# Fitting a nanobody to a Myb-like domain

A lone tyrosine sits among the leucines and charged side chains of a largely helical patch on a bacterial Myb-like domain-containing protein. That patch was the target for a nanobody, mutated here in successive rounds. The structures and changes in binding were all predicted; none was measured.

Target sequence: MDTTSNNTMQQDQEESKRTYRHWTTLEDRKLLELRNSGMKFRHIAEQLSRTPISVEKRYRKILKGDI

Starting nanobody: QVKLEESGGGLVQAGRSLRLSCAASEHYFSIILMGWFRQAPGKERESVAVIGWGDGITSYADSVKGRFTISRDNAKKTLYLQMNSLKPEDTAVYYCAARTASNLGFISWGQGTQVTVSS

Backbone model:
Amino acid sequence: MDTTSNNTMQQDQEESKRTYRHWTTLEDRKLLELRNSGMKFRHIAEQLSRTPISVEKRYRKILKGDI
Amino acid sequence: QVKLEESGGGLVQAGRSLRLSCAASEHYFSIILMGWFRQAPGKERESVAVIGWGDGITSYADSVKGRFTISRDNAKKTLYLQMNSLKPEDTAVYYCAARTASNLGFISWGQGTQVTVSS
Repeated sequence: MDTTSNNTMQQDQEESKRTYRHWTTLEDRKLLELRNSGMKFRHIAEQLSRTPISVEKRYRKILKGDI
Repeated sequence: QVKLEESGGGLVQAGRSLRLSCAASEHYFSIILMGWFRQAPGKERESVAVIGWGDGITSYADSVKGRFTISRDNAKKTLYLQMNSLKPEDTAVYYCAARTASNLGFISWGQGTQVTVSS
């Protein structure tokens, strides 16, 4: 909770504020479902209102088995 | 529920190779990721390698990169781990695990296969 509500220091304040949001369990499940169906990260990003880089980074973090 | 059966472990000399297999019995529709984990005596279980079942994208622990290769055969419903250049520190029980879309982590685990690497 506390880390999720605190602002992180970013170089591009506007873009960082708009793009920084925590991944929810629901979003993780949707990412996995769409990827397993063959969807490209760019299209998954459109559905989740995230950048393709954020989506791919999240997927690889899940692959590491840490989350 | 997915049932996982590991095989291929054994005692080998350092520098040699082993290939582990993990057969997944029925109900592949829900599997999205599969992976190999290992646990040595007195240590916590750690991720070794994971593969996206549909896309083939892989992730490896730093300690095994360049030496281990995870792969899958979707037709045979089988996951593999090729372990080359084995070291005594690779000694552990190796577990196969699967993750589905509806869960928060790897939820199906096999019984494990012992790998022992002697110097």

Each mutant was built on and compared with the template, the best design up to that point. Mutations were always in the nanobody, and numbering runs sequentially along each chain rather than following an antibody scheme.

## 1. Position 106

The first mutant had arginine in place of Phe106, a CDR3 residue with no steady target contact. It showed reduced predicted binding. No reliable pose emerged, so contacts could not explain the loss, though a positive charge may have been unwelcome near the target's many basic residues.

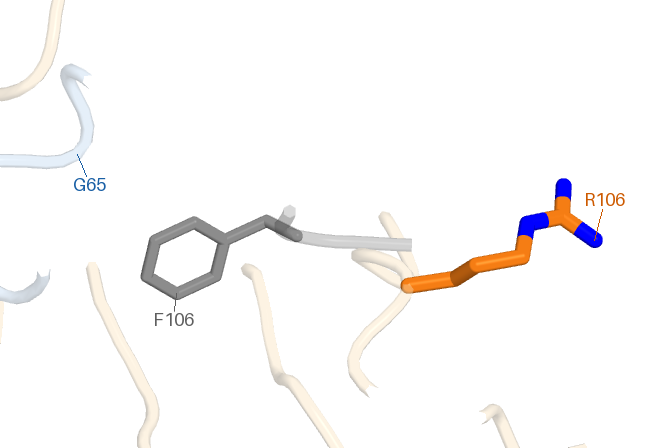
Arginine in place of Phe106, laid onto the template's pose near the target's Gly65, with the old side chain gray, the new one orange and the target blue. These views use one predicted model apiece and draw its polar contacts as dashes; the text follows the consensus of the predictions, so the two can differ.

## 2. Position 50

Tyrosine went in place of Val50, which rested against the target's Leu63 from CDR2. Binding was expected to decrease, and the complex could not be modelled with confidence. The ring was probably too bulky for this spot.

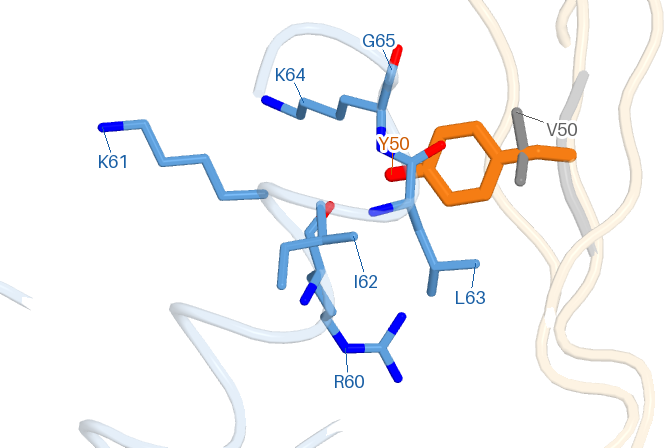
Tyrosine in place of Val50, laid onto the template's pose beside target residues Arg60 to Gly65.

## 3. Positions 32, 57 and 59

This mutant combined tryptophan in place of Ile32, leucine in place of Ile57 and lysine in place of Ser59. In CDR1, Ile32 had touched the target's Leu32, Glu33 and Asn36. In CDR2, Ile57 and Ser59 had met the target's Leu63, with Ile57 also reaching its Tyr59.

Predicted affinity fell sharply, leaving no dependable pose. Crowding by tryptophan was plausible, but no single mutation could be blamed.

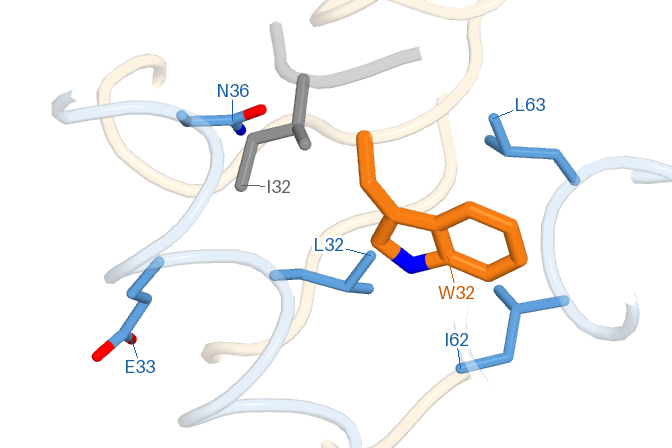
Tryptophan in place of Ile32, with the target's Leu32, Glu33 and Asn36.

## 4. Positions 32, 51 and 99

Next came aspartate in place of Ile32, methionine in place of Ile51 and serine in place of Arg99. Ile32 lay against the target's Leu32, Glu33 and Asn36. Ile51 in CDR2 only grazed the target's Leu63, as Arg99 in CDR3 did its Leu32, Ile62 and Ile67.

Our model estimated that the combination greatly diminished binding, and it found no convincing pose. Aspartate may have repelled the target's Glu33, although its effect was not isolated.

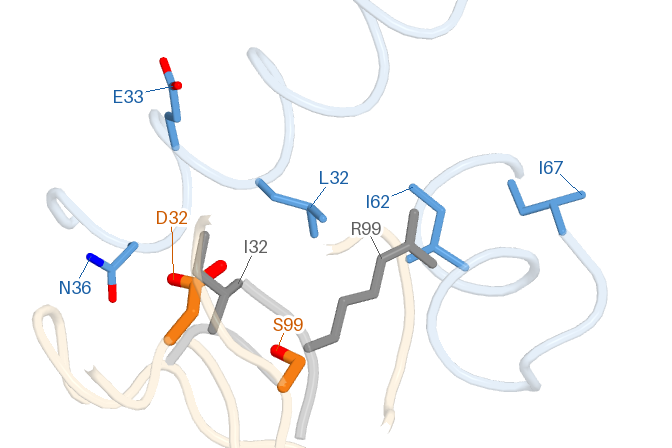
Aspartate in place of Ile32 and serine in place of Arg99, with the target's Leu32, Glu33, Ile62 and Ile67.

## 5. Position 99

Lysine went in place of Arg99, which brushed the target's Leu32, Ile62 and Ile67. The mutant showed weaker predicted binding and an uncertain pose. The charge was preserved, so arginine's reach or richer hydrogen bonding may have mattered.

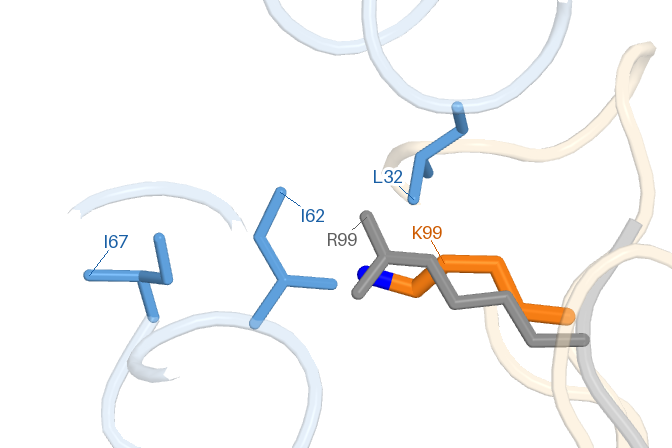
Lysine in place of Arg99, with the target's Leu32, Ile62 and Ile67.

## 6. Position 55

Glutamate went in place of Asp55 in CDR2. The aspartate lay against the target's Arg35 and Tyr59, forming a salt bridge with the first and a hydrogen bond with the second. Binding was expected to drop, and no trustworthy pose was found. One extra carbon probably pushed the carboxylate out of position.

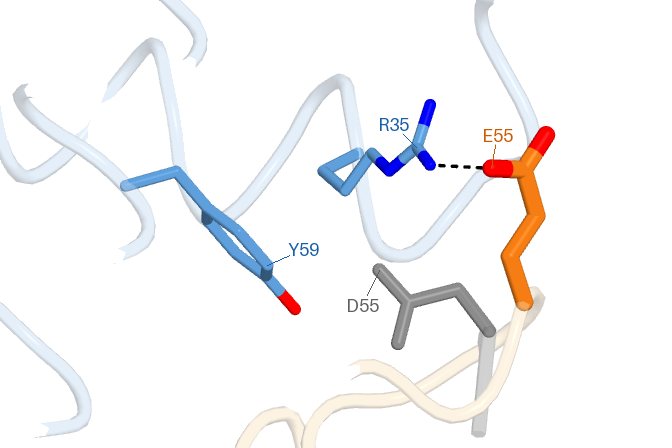
Glutamate in place of Asp55, with the target's Arg35 and Tyr59.

## 7. Positions 101, 102 and 106

CDR3 received lysine in place of Ala101, glutamate in place of Ser102 and tryptophan in place of Phe106. Ala101 had rested on the target's Glu33, Ser102 had skimmed its Arg29, and Phe106 had no steady partner. As a result of these mutations, predicted affinity increased, and this mutant became the template.

Trp106 and framework residue Phe37 now met the target's Gly65, and Leu104 reached its Arg29. Lys101 lightly touched the target's Arg29 and Glu33, Glu102 made no lasting contact, and Ile57 left the target's Tyr59. A broad ring can lie close against glycine, which may have helped, but the credit belonged to the set.

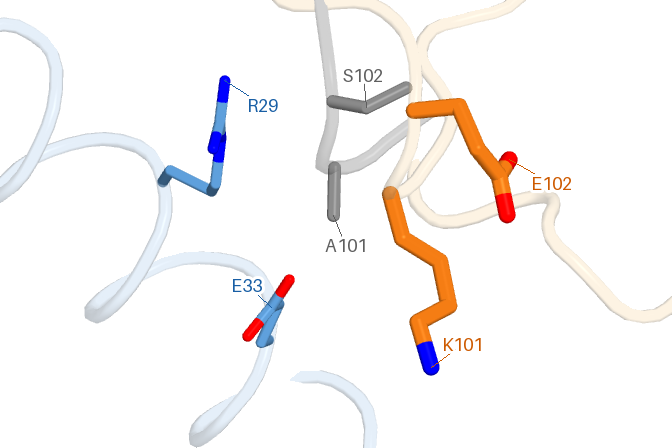
Lysine in place of Ala101 and glutamate in place of Ser102, with the target's Arg29 and Glu33.

## 8. Positions 50, 55 and 99

This mutant carried tryptophan in place of Val50, valine in place of Asp55 and isoleucine in place of Arg99. Val50 had touched the target's Leu63, and Asp55 its Arg35 and Tyr59. In this template, Arg99 lay on the target's Ile62 and hydrogen-bonded to its Ile67 backbone.

Our model estimated a steep loss of binding, and the pose shifted. Trp50 packed against the target's Leu63 and bonded to its backbone, Val55 moved to the target's Asn36 and Ser37, and Ile99 only grazed its Leu32 and Ile62. The new contacts apparently could not replace the lost salt bridge and hydrogen bonds.

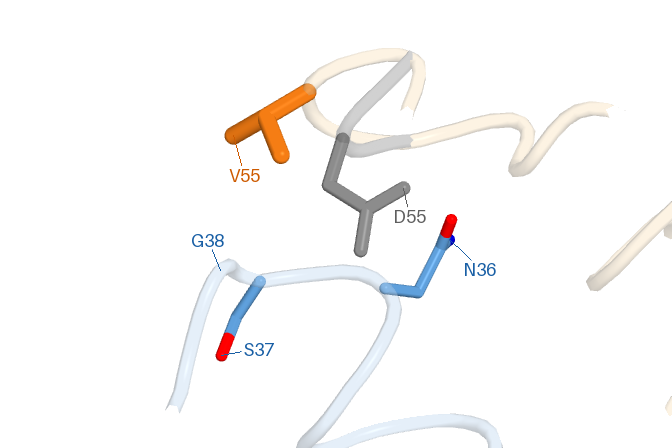
Valine in place of Asp55, with the old binder laid onto the new pose near the target's Asn36, Ser37 and Gly38.

## 9. Position 55

Leucine went in place of Asp55, the partner of the target's Arg35 and Tyr59. The mutant showed far weaker predicted binding, with no credible pose. Leucine resembles aspartate in shape but cannot make its polar bonds, suggesting that shape alone was insufficient.

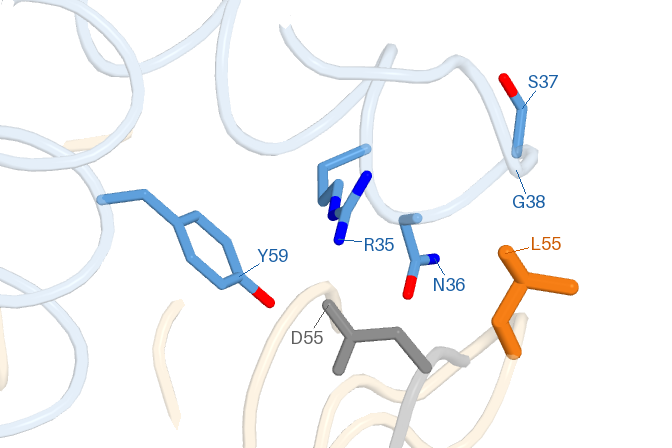
Leucine in place of Asp55, with the target's Arg35, Asn36 and Tyr59.

## 10. Position 101

Tyrosine went in place of Lys101, which lightly touched the target's Arg29 and Glu33. Binding was expected to decrease.

Tyr101 did pack on the target's Glu33 and made a backbone hydrogen bond with its Arg29. Other contacts formed too, but the nanobody's Ile32, Phe37 and Ser47 lost their hold on the target's Glu33, Gly65 and Lys64, respectively. Those losses, or removing a positive charge near Glu33, may have outweighed the gains.

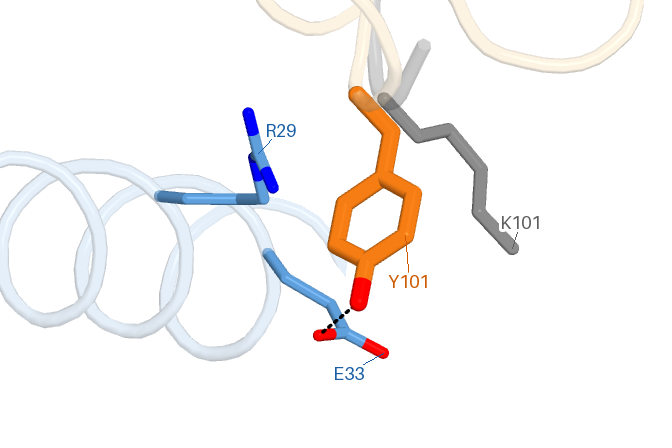
Tyrosine in place of Lys101, with the target's Arg29 and Glu33.

## 11. Position 31

Alanine went in place of Ile31, a CDR1 residue that just reached the target's Asn36. Predicted affinity dropped steeply. Ala31 had no steady contact, and Ile57 came away from the target's Leu63. These small changes hardly explained the result; perhaps Ile31 supported the loop's shape.

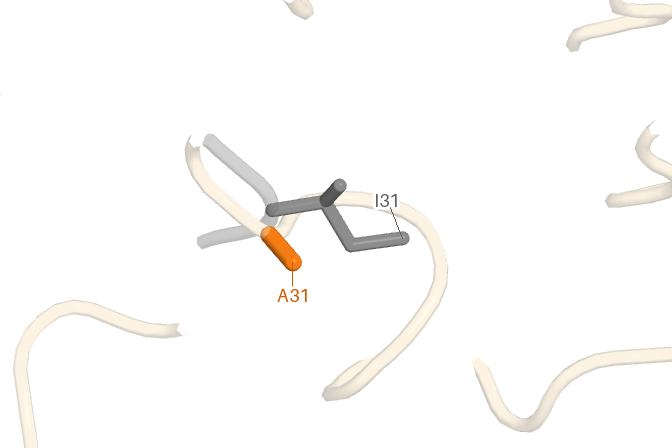
Alanine in place of Ile31, with no target residue close enough to draw.

## 12. Position 59

Asparagine went in place of Ser59, which touched the target's Leu63. Our model estimated that this boosted binding, making it the new template. Asn59 reached both Leu63 and Lys64 of the target, and Ile57 returned to the target's Tyr59. A slightly larger, still neutral side chain seemed to fill this edge better.

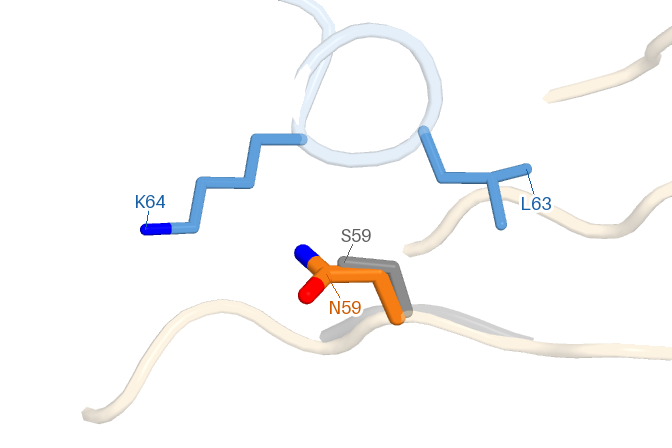
Asparagine in place of Ser59, with the target's Leu63 and Lys64.

## 13. Position 55

Tyrosine went in place of Asp55, still bonded to the target's Arg35 and Tyr59. The mutant showed greatly reduced predicted binding and no settled pose. A hydroxyl on a bulky ring was probably a poor substitute for a compact negative charge.

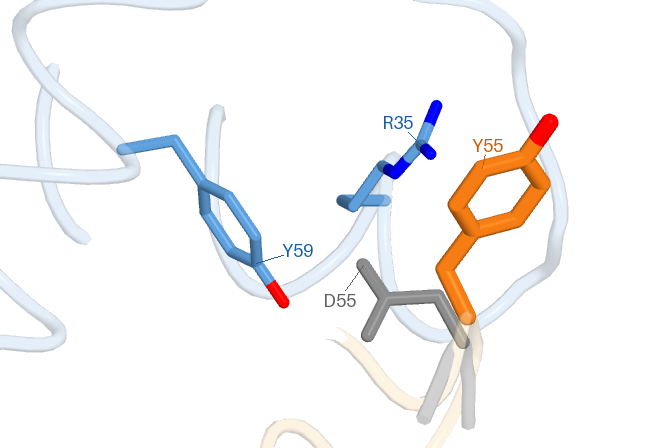
Tyrosine in place of Asp55, laid onto the template's pose beside the target's Arg35 and Tyr59.

## 14. Position 32

Valine went in place of Ile32, which contacted the target's Leu32, Glu33 and Asn36. Binding was expected to increase, and the mutation was carried forward. Val32 stayed on the target's Leu32 and Asn36 but no longer touched its Glu33. Trimming a carbon may have eased nonpolar crowding beside that acid.

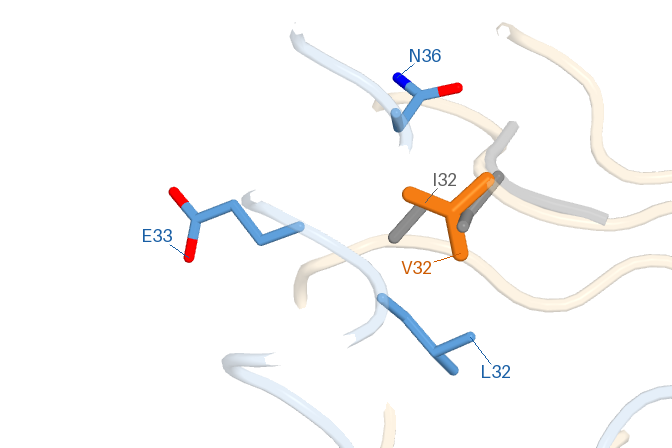
Valine in place of Ile32, with the target's Leu32, Glu33 and Asn36.

## 15. Position 55

Glycine went in place of Asp55, removing the side chain that engaged the target's Arg35 and Tyr59. Predicted affinity plunged, and the pose became unreliable. Glycine adds no bulk, so the missing carboxylate, perhaps with a looser loop, was the likely cause.

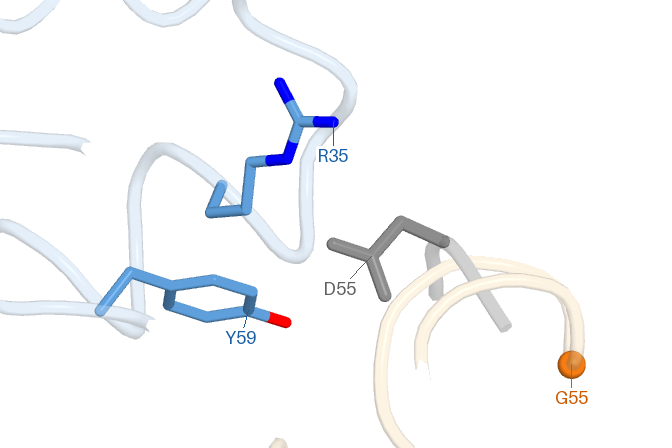
Glycine in place of Asp55, laid onto the template's pose beside the target's Arg35 and Tyr59.

## 16. Position 33

Asparagine went in place of Leu33, a CDR1 residue nestled against the target's Leu32, Tyr59 and Leu63. Our model estimated that this severely diminished binding, and it could not place the nanobody confidently. A polar amide probably suited that greasy cluster poorly.

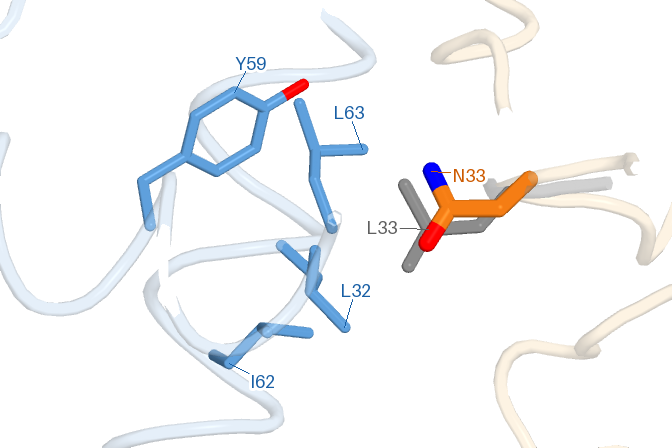
Asparagine in place of Leu33, with the target's Leu32, Tyr59, Ile62 and Leu63.

## What the target wanted

The best design was mutant 14, which had accumulated Val32, Asn59, Lys101, Glu102 and Trp106. Its predicted binding was far better than the starting nanobody's, with a moderately confident interface.

Final nanobody: QVKLEESGGGLVQAGRSLRLSCAASEHYFSIVLMGWFRQAPGKERESVAVIGWGDGITNYADSVKGRFTISRDNAKKTLYLQMNSLKPEDTAVYYCAARTKENLGWISWGQGTQVTVSS

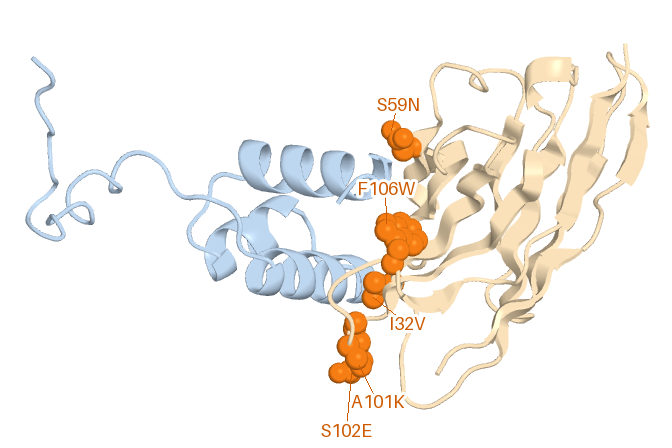
The final complex, with the target pale blue, the nanobody pale orange and the side chains that differ from the start as orange spheres.

The predictions favored aspartate at nanobody position 55, facing the target's Arg35 and Tyr59; every replacement tried fared worse, even glutamate. They also favored modest aliphatic side chains, the nanobody's Val32, Leu33, Val50 and Ile57, over the target's Leu32, Tyr59 and Leu63.

Around that core, the preferred nanobody kept Ile31 and Arg99 and offered a neutral Asn59 to the target's Leu63 and Lys64. Its Lys101 lay by the target's Glu33 and its Trp106 against Gly65, though those arrived together with Glu102. The things to avoid, by these predictions, were large rings at positions 32, 50 and 101, polar groups in the greasy core, arginine at 106, and any loss of the aspartate at 55.